A tryptophan in a loop marks one end of this site on an S-adenosyl-L-methionine-dependent methyltransferase from Gigasporaceae; the sequence may cover just one domain. From there the surface runs across several strands to a loop carrying proline, phenylalanine and aspartate. The binder is a 63-residue minibinder. All structures and binding changes here are computed predictions, not measurements.

Target: MGNCSCRSNSNNKLESGEEYVTQDNLPTTVEKRTNRFSKKSVIPTLPIFNEDENLRYPLHDTDDIITHSQLQHNIHRYIWQNNFSSPVDDLLRKGRARVLEIGCGDGTWTIDLAKEFTWSLFTAIDTHSRFDRRVENTNVTFLKADVLDGLPFDPDTFDLVYMRFLSFSENQWLDKVANEIVRVCKPGGWIEIMDCTNQYAPKGSATTQLESVYHEYLKSKNIDLILNPRFEEYLRSTNKITVIRREEKKVTLGKGGGKVGPLLLQNITATWEQSKKTLSELMGISEKDFDILIRTFQKEVNDLKTSTRYIRIYGQKVVE

Starting binder: GFSKEELEEILENTEEKIEEIEKELKETEGMKSKIKKRYNLQMELTYNKMVRKEAKRQLEKMK

This is the structural model for those sequences.
């Protein structure tokens, strides 16, 4: 799910310039230790039909206890049937390609890619050190960095620069972010931005209230989700990006959404429940009344077959 | 594939490269002015260590 649970907010404290790149920081026992890092996550296994056997990324492979962020990743990977839309799969398989993830959180996306593309090199940055250092992979490097402070990389370093669910103001995009991600991308390399619209349709009253307060909360942090359709404009403003593509996936929540629908609804619900105190205060209601609103939202979504949308914007840096 | 002699040469050259990179990383330790250089060195180190690991794996299969 793309509802802000994975969002990195650049307004947090940042320790830029930290050099945490060594082979000893790469997880060597990722597969052996993933089961030990579950915290309070209660993750239902997806009901399994053999219909998923032909999919590159089936959902029934989630027998382990996994985190909220891992569930979100598995859901998105299922929806898209890939980890990126940029046309770099063959390049990554041939090896020695370099990938940067900005806003990696606990590193789930990068670690998953590094397992599949074992001969390419992955660098993942976040303003907060949430990744588990005991999860070692020889082709992954984690760093603490903030794009707003300038990335600690030379120009033209990466074949793919990837961001998902990151929130910046329009001024931050235009003044810094777009130029930095283009600077570190190789000529002929790709930049890809994935996000959700956080807009629901059709919707009832409970869904409308939750959507509105969530948008209000984010705006109070200088995050305007209306800016998601403007990623193309930000990339174009650099005058260095060509071949800009937009892809969207409409996903029905709850019962009407096939195998992923109920899991997506649970994931969205968990995101709002994690913010219950803040959101209920903004609404001027009790936490108990917020719980009622959440249950009403779940019923509305099922009854109305409410959907939301995920977007990917990706473009190629001009060749010299 | 590579012959045993080719793999042994690859391993020797890779070990030399690793030693050179590790020396330079040690010499630049803690120098914030060298962050970009150190990152580039780390990426090359990672790649060479991957090559070393694979070369050793292939040589072991030849025993």
């Amino acid at each position: 799910m793309g509802n802000c649970s994975c969002r990195s907010n650049s307004n947090n404290k940042l320790e830029s310039g930290e050099e945490y790149v060594t082979q000893d920081n790469l997880p060597t026992t990722v597969e052996k230790r993933t089961n030990r890092f579950s915290k309070k996550s209660v993750i239902p296994t997806l009901p399994i039909f053999n219909e998923d056997e032909n999919l590159r990324y089936p959902l029934h492979d989630t027998d382990d206890i996994i985190t909220h962020s891992q569930l979100q990743h598995n859901i998105h990977r299922y929806i898209w049937q890939n980890n990126f839309s940029s046309p770099v799969d063959d390049l990554l398989r041939k090896g020695r390609a370099r990938v940067l993830e900005i806003g990696c959180g606990d590193g789930t996306w990068t670690i998953d890619l590094a397992k599949e593309f074992t001969w390419s090199l992955f660098t993942a940055i976040d303003t907060h050190s949430r990744f588990d250092r005991r999860v070692e992979n020889t082709n992954v490097t984690f760093l603490k960095a903030d794009v707003l402070d300038g990335l600690p990389f030379d120009p033209d370093t990466f074949d793919l620069v990837y961001m998902r669910f990151l929130s910046f103001s329009e001024n931050q995009w235009l003044d810094k972010v777009a130029n930095e991600i283009v600077r570190v991308c190789k000529p002929g390399g790709w930049i890809e931005i994935m996000d959700c619209t956080n807009q629901y349709a059709p919707k009832g009253s409970a869904t409308t209230q939750l959507e509105s307060v969530y948008h209000e909360y984010l705006k109070s942090k200088n995050i305007d989700l209306i800016l998601n359709p403007r990623f193309e404009e930000y990339l174009r403003s650099t005058n260095k990006i060509t071949v800009i593509r937009r892809e969207e996936k409409k996903v029905t929540l709850g019962k009407g959404g096939g195998k992923v629908g109920p899991l997506l609804l649970q994931n969205i619900t968990a995101t709002w429940e994690q913010s219950k105190k803040t959101l209920s205060e903004l609404m001027g209601i009790s936490e108990k009344d917020f719980d009622i609103l959440i249950r009403t939202f779940q019923k509305e979504v099922n009854d109305l077959k409410t959907s939301t949308r995920y977007i990917r914007i990706y473009g190629q840096k001009v060749v010299e | 594939g590579f012959s045993k002699e080719e793999l042994e040469e690859i391993l020797e050259n890779t070990e030399e490269k690793i030693e050179e990179i590790e020396k330079e990383l040690k010499e630049t330790e803690g120098m914030k002015s060298k962050i970009k250089k150190r990152y580039n060195l780390q990426m090359e180190l990672t790649y060479n260590k991957m090559v070393r690991k694979e070369a050793k794996r292939q040589l072991e299969k030849m025993k």

The binder lays its second helix along the site. Its K36 and Y39 sit near target F153, M43 and T46 rest on target L121, and M50 and E54 reach that tryptophan, W119. Binder N40 hydrogen bonds to target D154, and binder E44 forms salt bridges with target R96 and R98.

## Round 1

Swapping I to E at position 35, Y to V at position 47 and M to Q at position 50 is predicted to impair binding severely. Binder I35 grazes target P152, Y47 leans on R96, and M50 lies against W119, L121 and N139. The variant has no reliable placement, so its contacts are unknown. Losing nonpolar surface is a plausible cause.

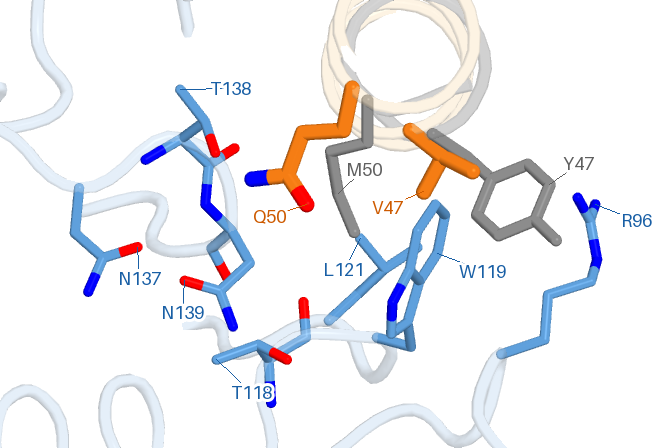
M50Q and Y47V, overlaid on the earlier pose near target R96, W119 and L121, with old side chains gray, new ones orange and target residues blue. The close-ups each come from a single predicted structure, whose polar contacts are dashed; the text goes by what most predictions agree on, which may be fewer bonds.

## Round 2

With I to M at position 35, M to R at position 43 and L to K at position 45, predicted binding is much weaker. Binder L45 has no lasting contact, but M43 rests on target R98 and L121. An arginine there could put like charges together, although no dependable pose emerges to confirm it.

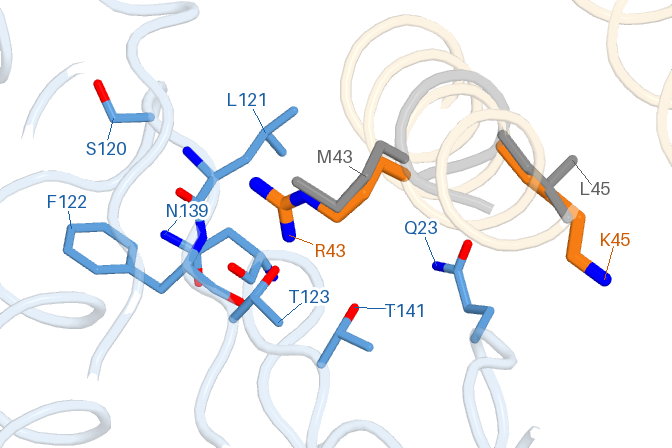
M43R and L45K, overlaid on the earlier pose near target L121, T123 and T141.

## Round 3

A single swap, Q to E at position 42, comes out far behind in the prediction. Binder Q42 makes no persistent contact, yet turning its amide into an acid leaves the pose uncertain. The contacts do not explain this.

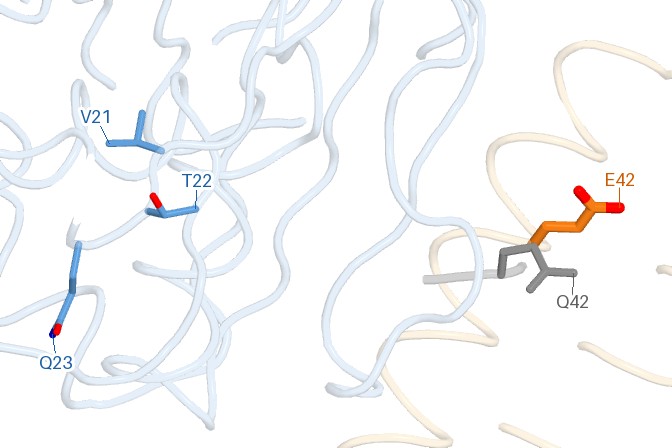
Q42E with target V21, T22 and Q23.

## Round 4

Combining Q to N at position 42, M to Q at position 43 and Y to W at position 47 is computed to be strongly unfavorable. Glutamine would offer target L121 a polar group in place of methionine's greasy tip, and tryptophan adds bulk by target R96. The docking is unresolved, and no one swap can be blamed.

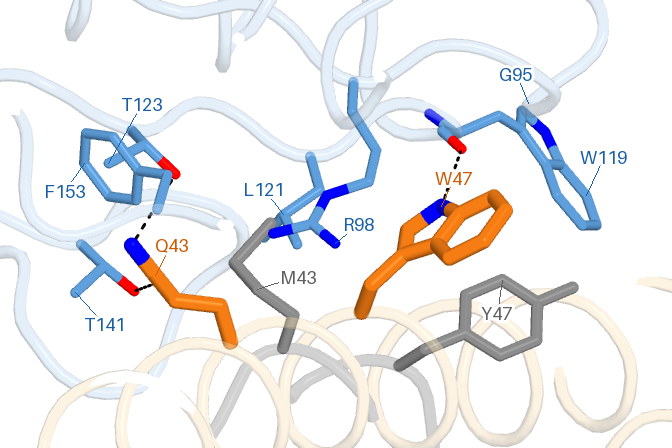
Y47W and M43Q with target R98, W119 and L121.

## Round 5

The variant with I to K at position 35 and V to Y at position 51 is predicted to bind worse. Both original residues only brush the target, at P152 and W119 respectively. A new charge or a bulky ring might disturb these margins, but the model cannot place the variant with confidence.

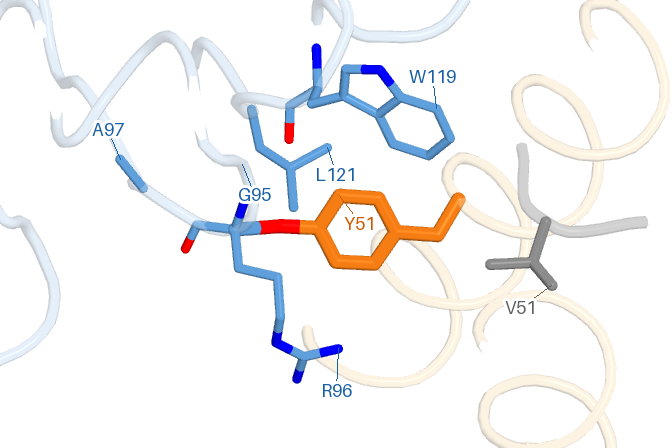
V51Y with target R96, W119 and L121.

## Round 6

Predicted binding is far weaker after G to A at position 30, I to V at position 35 and Y to W at position 39. Binder G30 is a loop residue without regular contacts, whereas Y39 hydrogen bonds to target T123 and nestles against L143, F153 and F158. Tryptophan lacks the hydroxyl and may fit poorly; no trustworthy pose results.

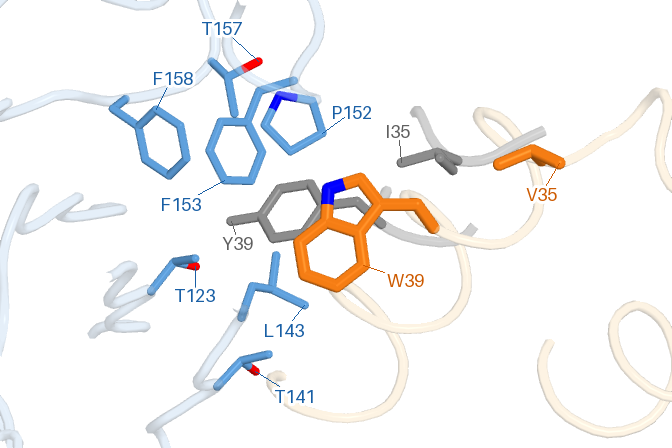
Y39W and I35V with target T123, L143, P152, F153 and F158.

## Round 7

On its own, I to S at position 35 is predicted to impair binding greatly. The binder loses its defined placement, which is more than the faint contact with target P152 accounts for. Serine is a poorer helix former, so the binder's own structure may be involved.

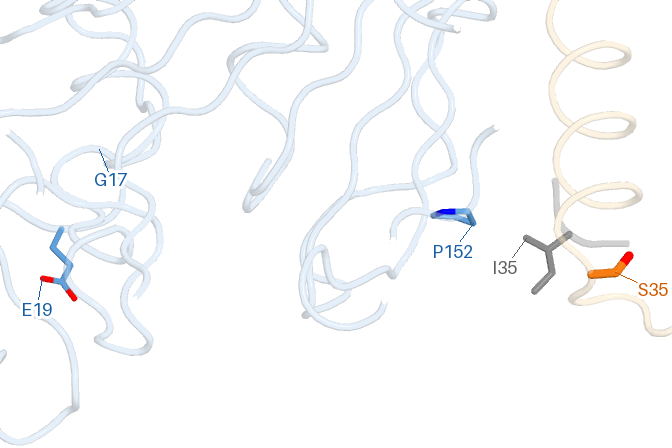
I35S with target G17, E19 and P152.

## Round 8

Together, I to V at position 35, Y to T at position 39 and K to F at position 49 come out far behind in the prediction. Binder K49 holds no contact, and the variant's position is uncertain. Threonine keeps a hydroxyl at 39 but is probably too short to reach target T123 or cover the nearby phenylalanines.

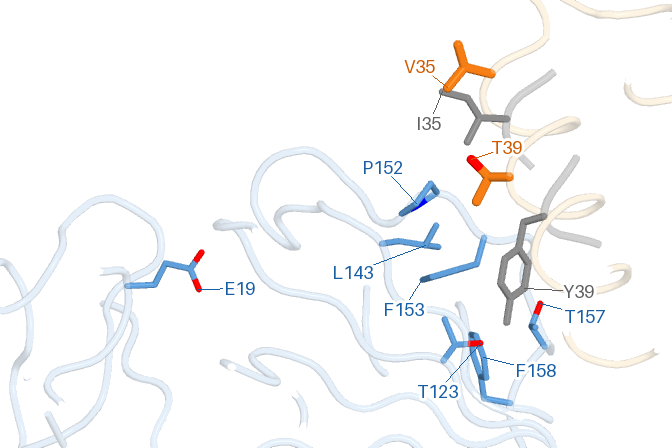
Y39T and I35V with target T123, L143, P152 and F153.

## Round 9

The set of Y to L at position 39, E to Q at position 44 and M to Y at position 50 is computed to be unfavorable. Leucine cannot hydrogen bond to target T123, glutamine has no charge for R96 and R98, and tyrosine brings a rigid ring toward W119. Any could matter, and the pose is too doubtful to say which.

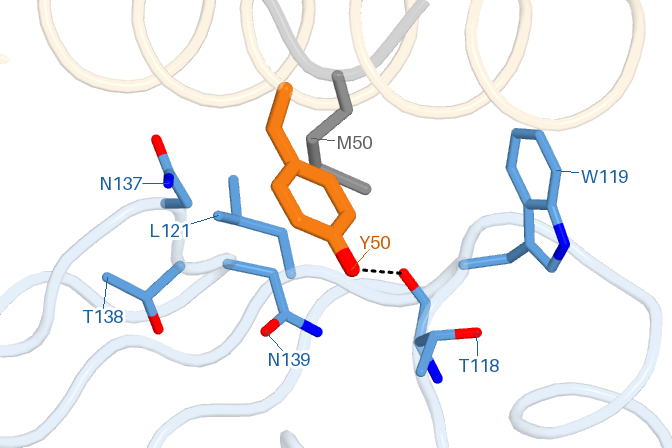
M50Y with target W119, L121 and N139.

## Round 10

With K to V at position 36, R to M at position 38 and E to H at position 44, the design is predicted to bind much worse. Binder R38 has no stable partner. Valine removes a positive charge near target R183, but histidine gives up the salt bridges to R96 and R98. No convincing complex is found to weigh these effects.

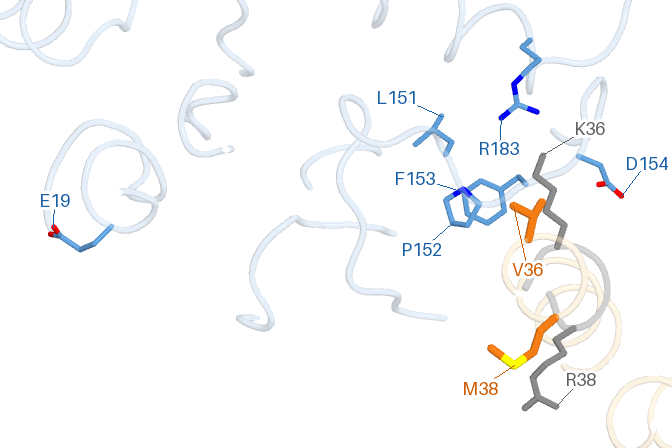
K36V and R38M with target P152, F153, D154 and R183.

## Round 11

Swapping Q to F at position 42, V to T at position 51 and E to K at position 54 makes predicted binding far weaker. The last two alter the helix face beside target W119, where binder E54 packs and V51 just reaches. The variant settles into no clear pose, leaving the cause open. The starting binder is still the best design so far.

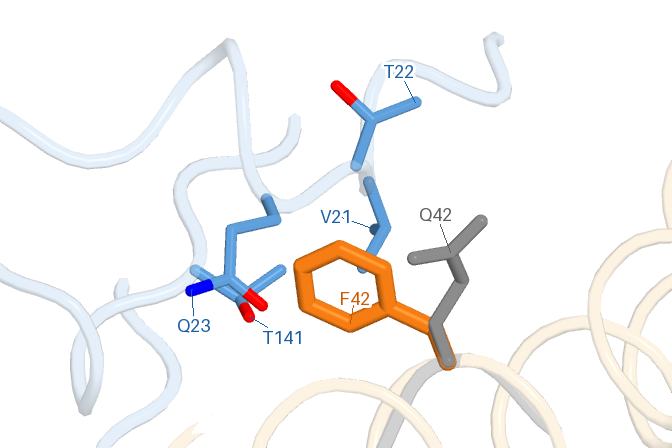
Q42F, overlaid on the earlier pose near target V21, T22, Q23 and T141.

## Round 12

The lone swap of Q to R at position 58 is predicted to improve binding. Neither side chain holds a contact with the target, but further back along the helix, binder N40 gains a hydrogen bond to target R98. The benefit appears indirect, and R58 is carried forward.

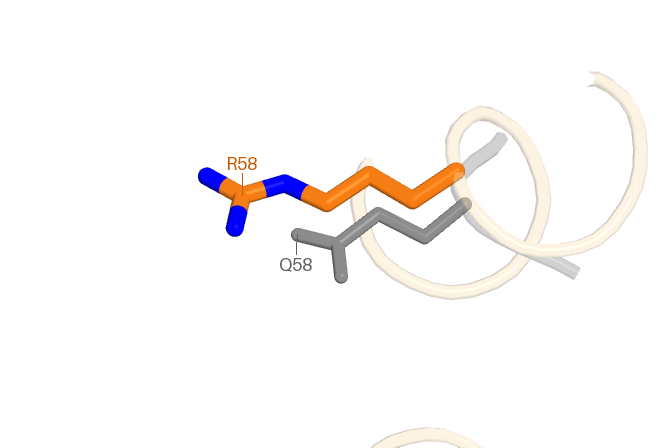
Q58R, with no target residue near enough to draw.

## Round 13

Adding F to Y at position 2, N to T at position 13 and Y to W at position 47 comes out ahead in the prediction. Positions 2 and 13 make no regular contact. Binder Y47 by now touches both target R96 and W119, and tryptophan keeps both partners, while binder I35 settles onto target P152.

The broader ring may stack better against arginine and tryptophan, but it is not tested alone, and it also appears in the unfavorable round 4. All three swaps join the best design so far.

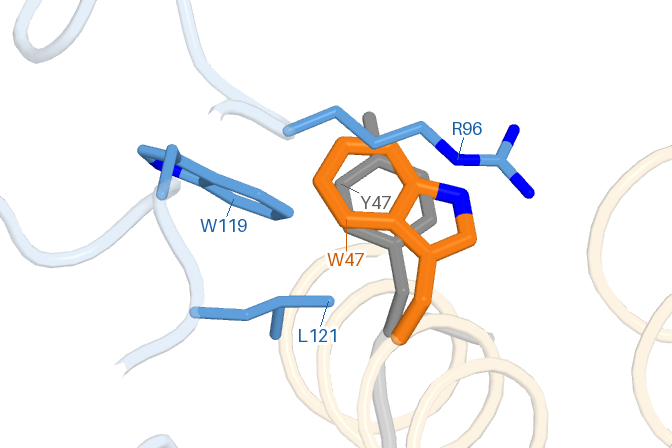
Y47W with target R96, W119 and L121.

## Round 14

Predicted binding is stronger with K to P at position 36 and K to R at position 56. Position 56 makes no lasting contact either way. Proline at 36 keeps the packing against target P152, F153 and D154 without holding a positive charge near R183. The pose shifts, and binder I35 comes off P152.

Relief of repulsion is a reasonable inference, although valine also removes that charge in the unfavorable round 10, alongside other swaps. Proline's shape may matter too. Both swaps are kept.

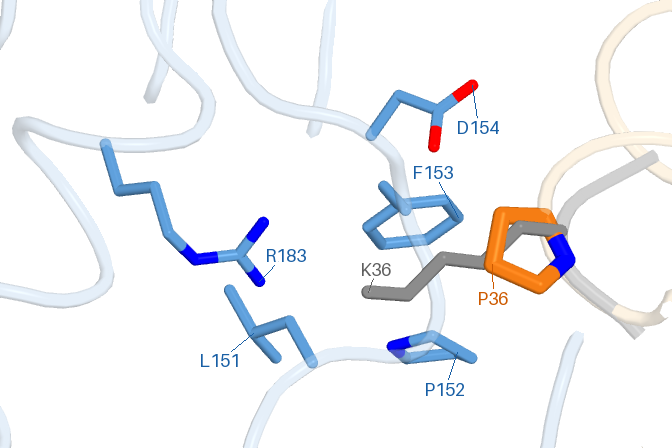
K36P with target P152, F153, D154 and R183.

## Round 15

The combination of E to L at position 15, P to K at position 36 and W to Y at position 47 is computed to be strongly unfavorable. Binder K36 again sits close to target R183, and Y47 keeps R96 but misses W119. This fits the earlier reading of both positions, though L15, with no target contact, could also contribute. The swaps are dropped.

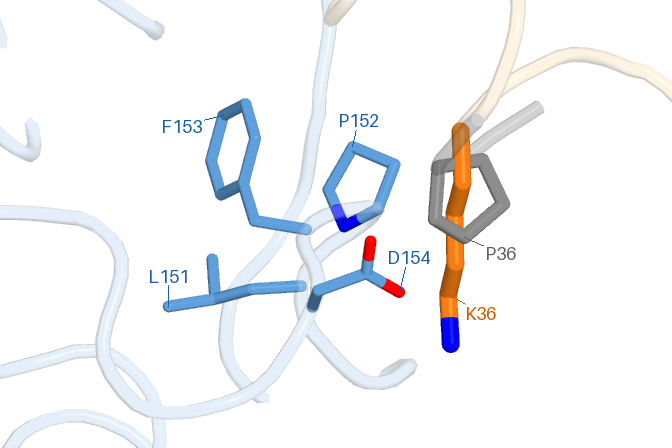
P36K with target P152, F153 and D154.

## The resulting design

The best design overall comes from round 14 and carries Y2, T13, P36, W47, R56 and R58. It is predicted to bind far better than the start, with a confidently modelled interface.

Final binder: GYSKEELEEILETTEEKIEEIEKELKETEGMKSKIPKRYNLQMELTWNKMVRKEARRRLEKMK

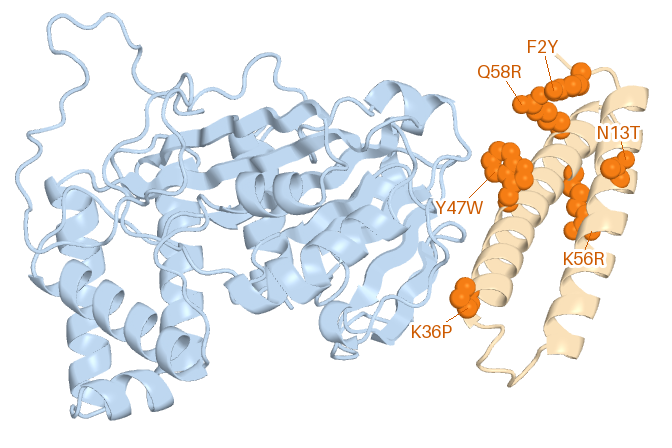
The whole final complex, with the target pale blue, the binder pale orange and side chains that differ from the start as orange spheres.

## What this target wants

The predictions favor a helix with a compact, uncharged residue, here proline, at position 36 against target P152, F153 and D154. Beside it, binder Y39 supplies a ring for target L143, F153 and F158 and a hydrogen bond to T123, while the amide of N40 links target R98 and D154. Binder M43 gives flexible nonpolar cover to target R98, L121 and T141, with T46 also on L121. At the far end, a large aromatic at 47 spans target R96 and W119, and binder M50 and E54 also pack against W119. The initial salt bridges from binder E44 are absent from the final interface.

The predictions argue against positive charge near target R183, replacing Y39, and polar residues at 43 or 50, though this evidence comes from combined swaps. Serine at 35 and glutamate at 42 are each computed to be very costly alone, so positions with little contact are not necessarily free to change.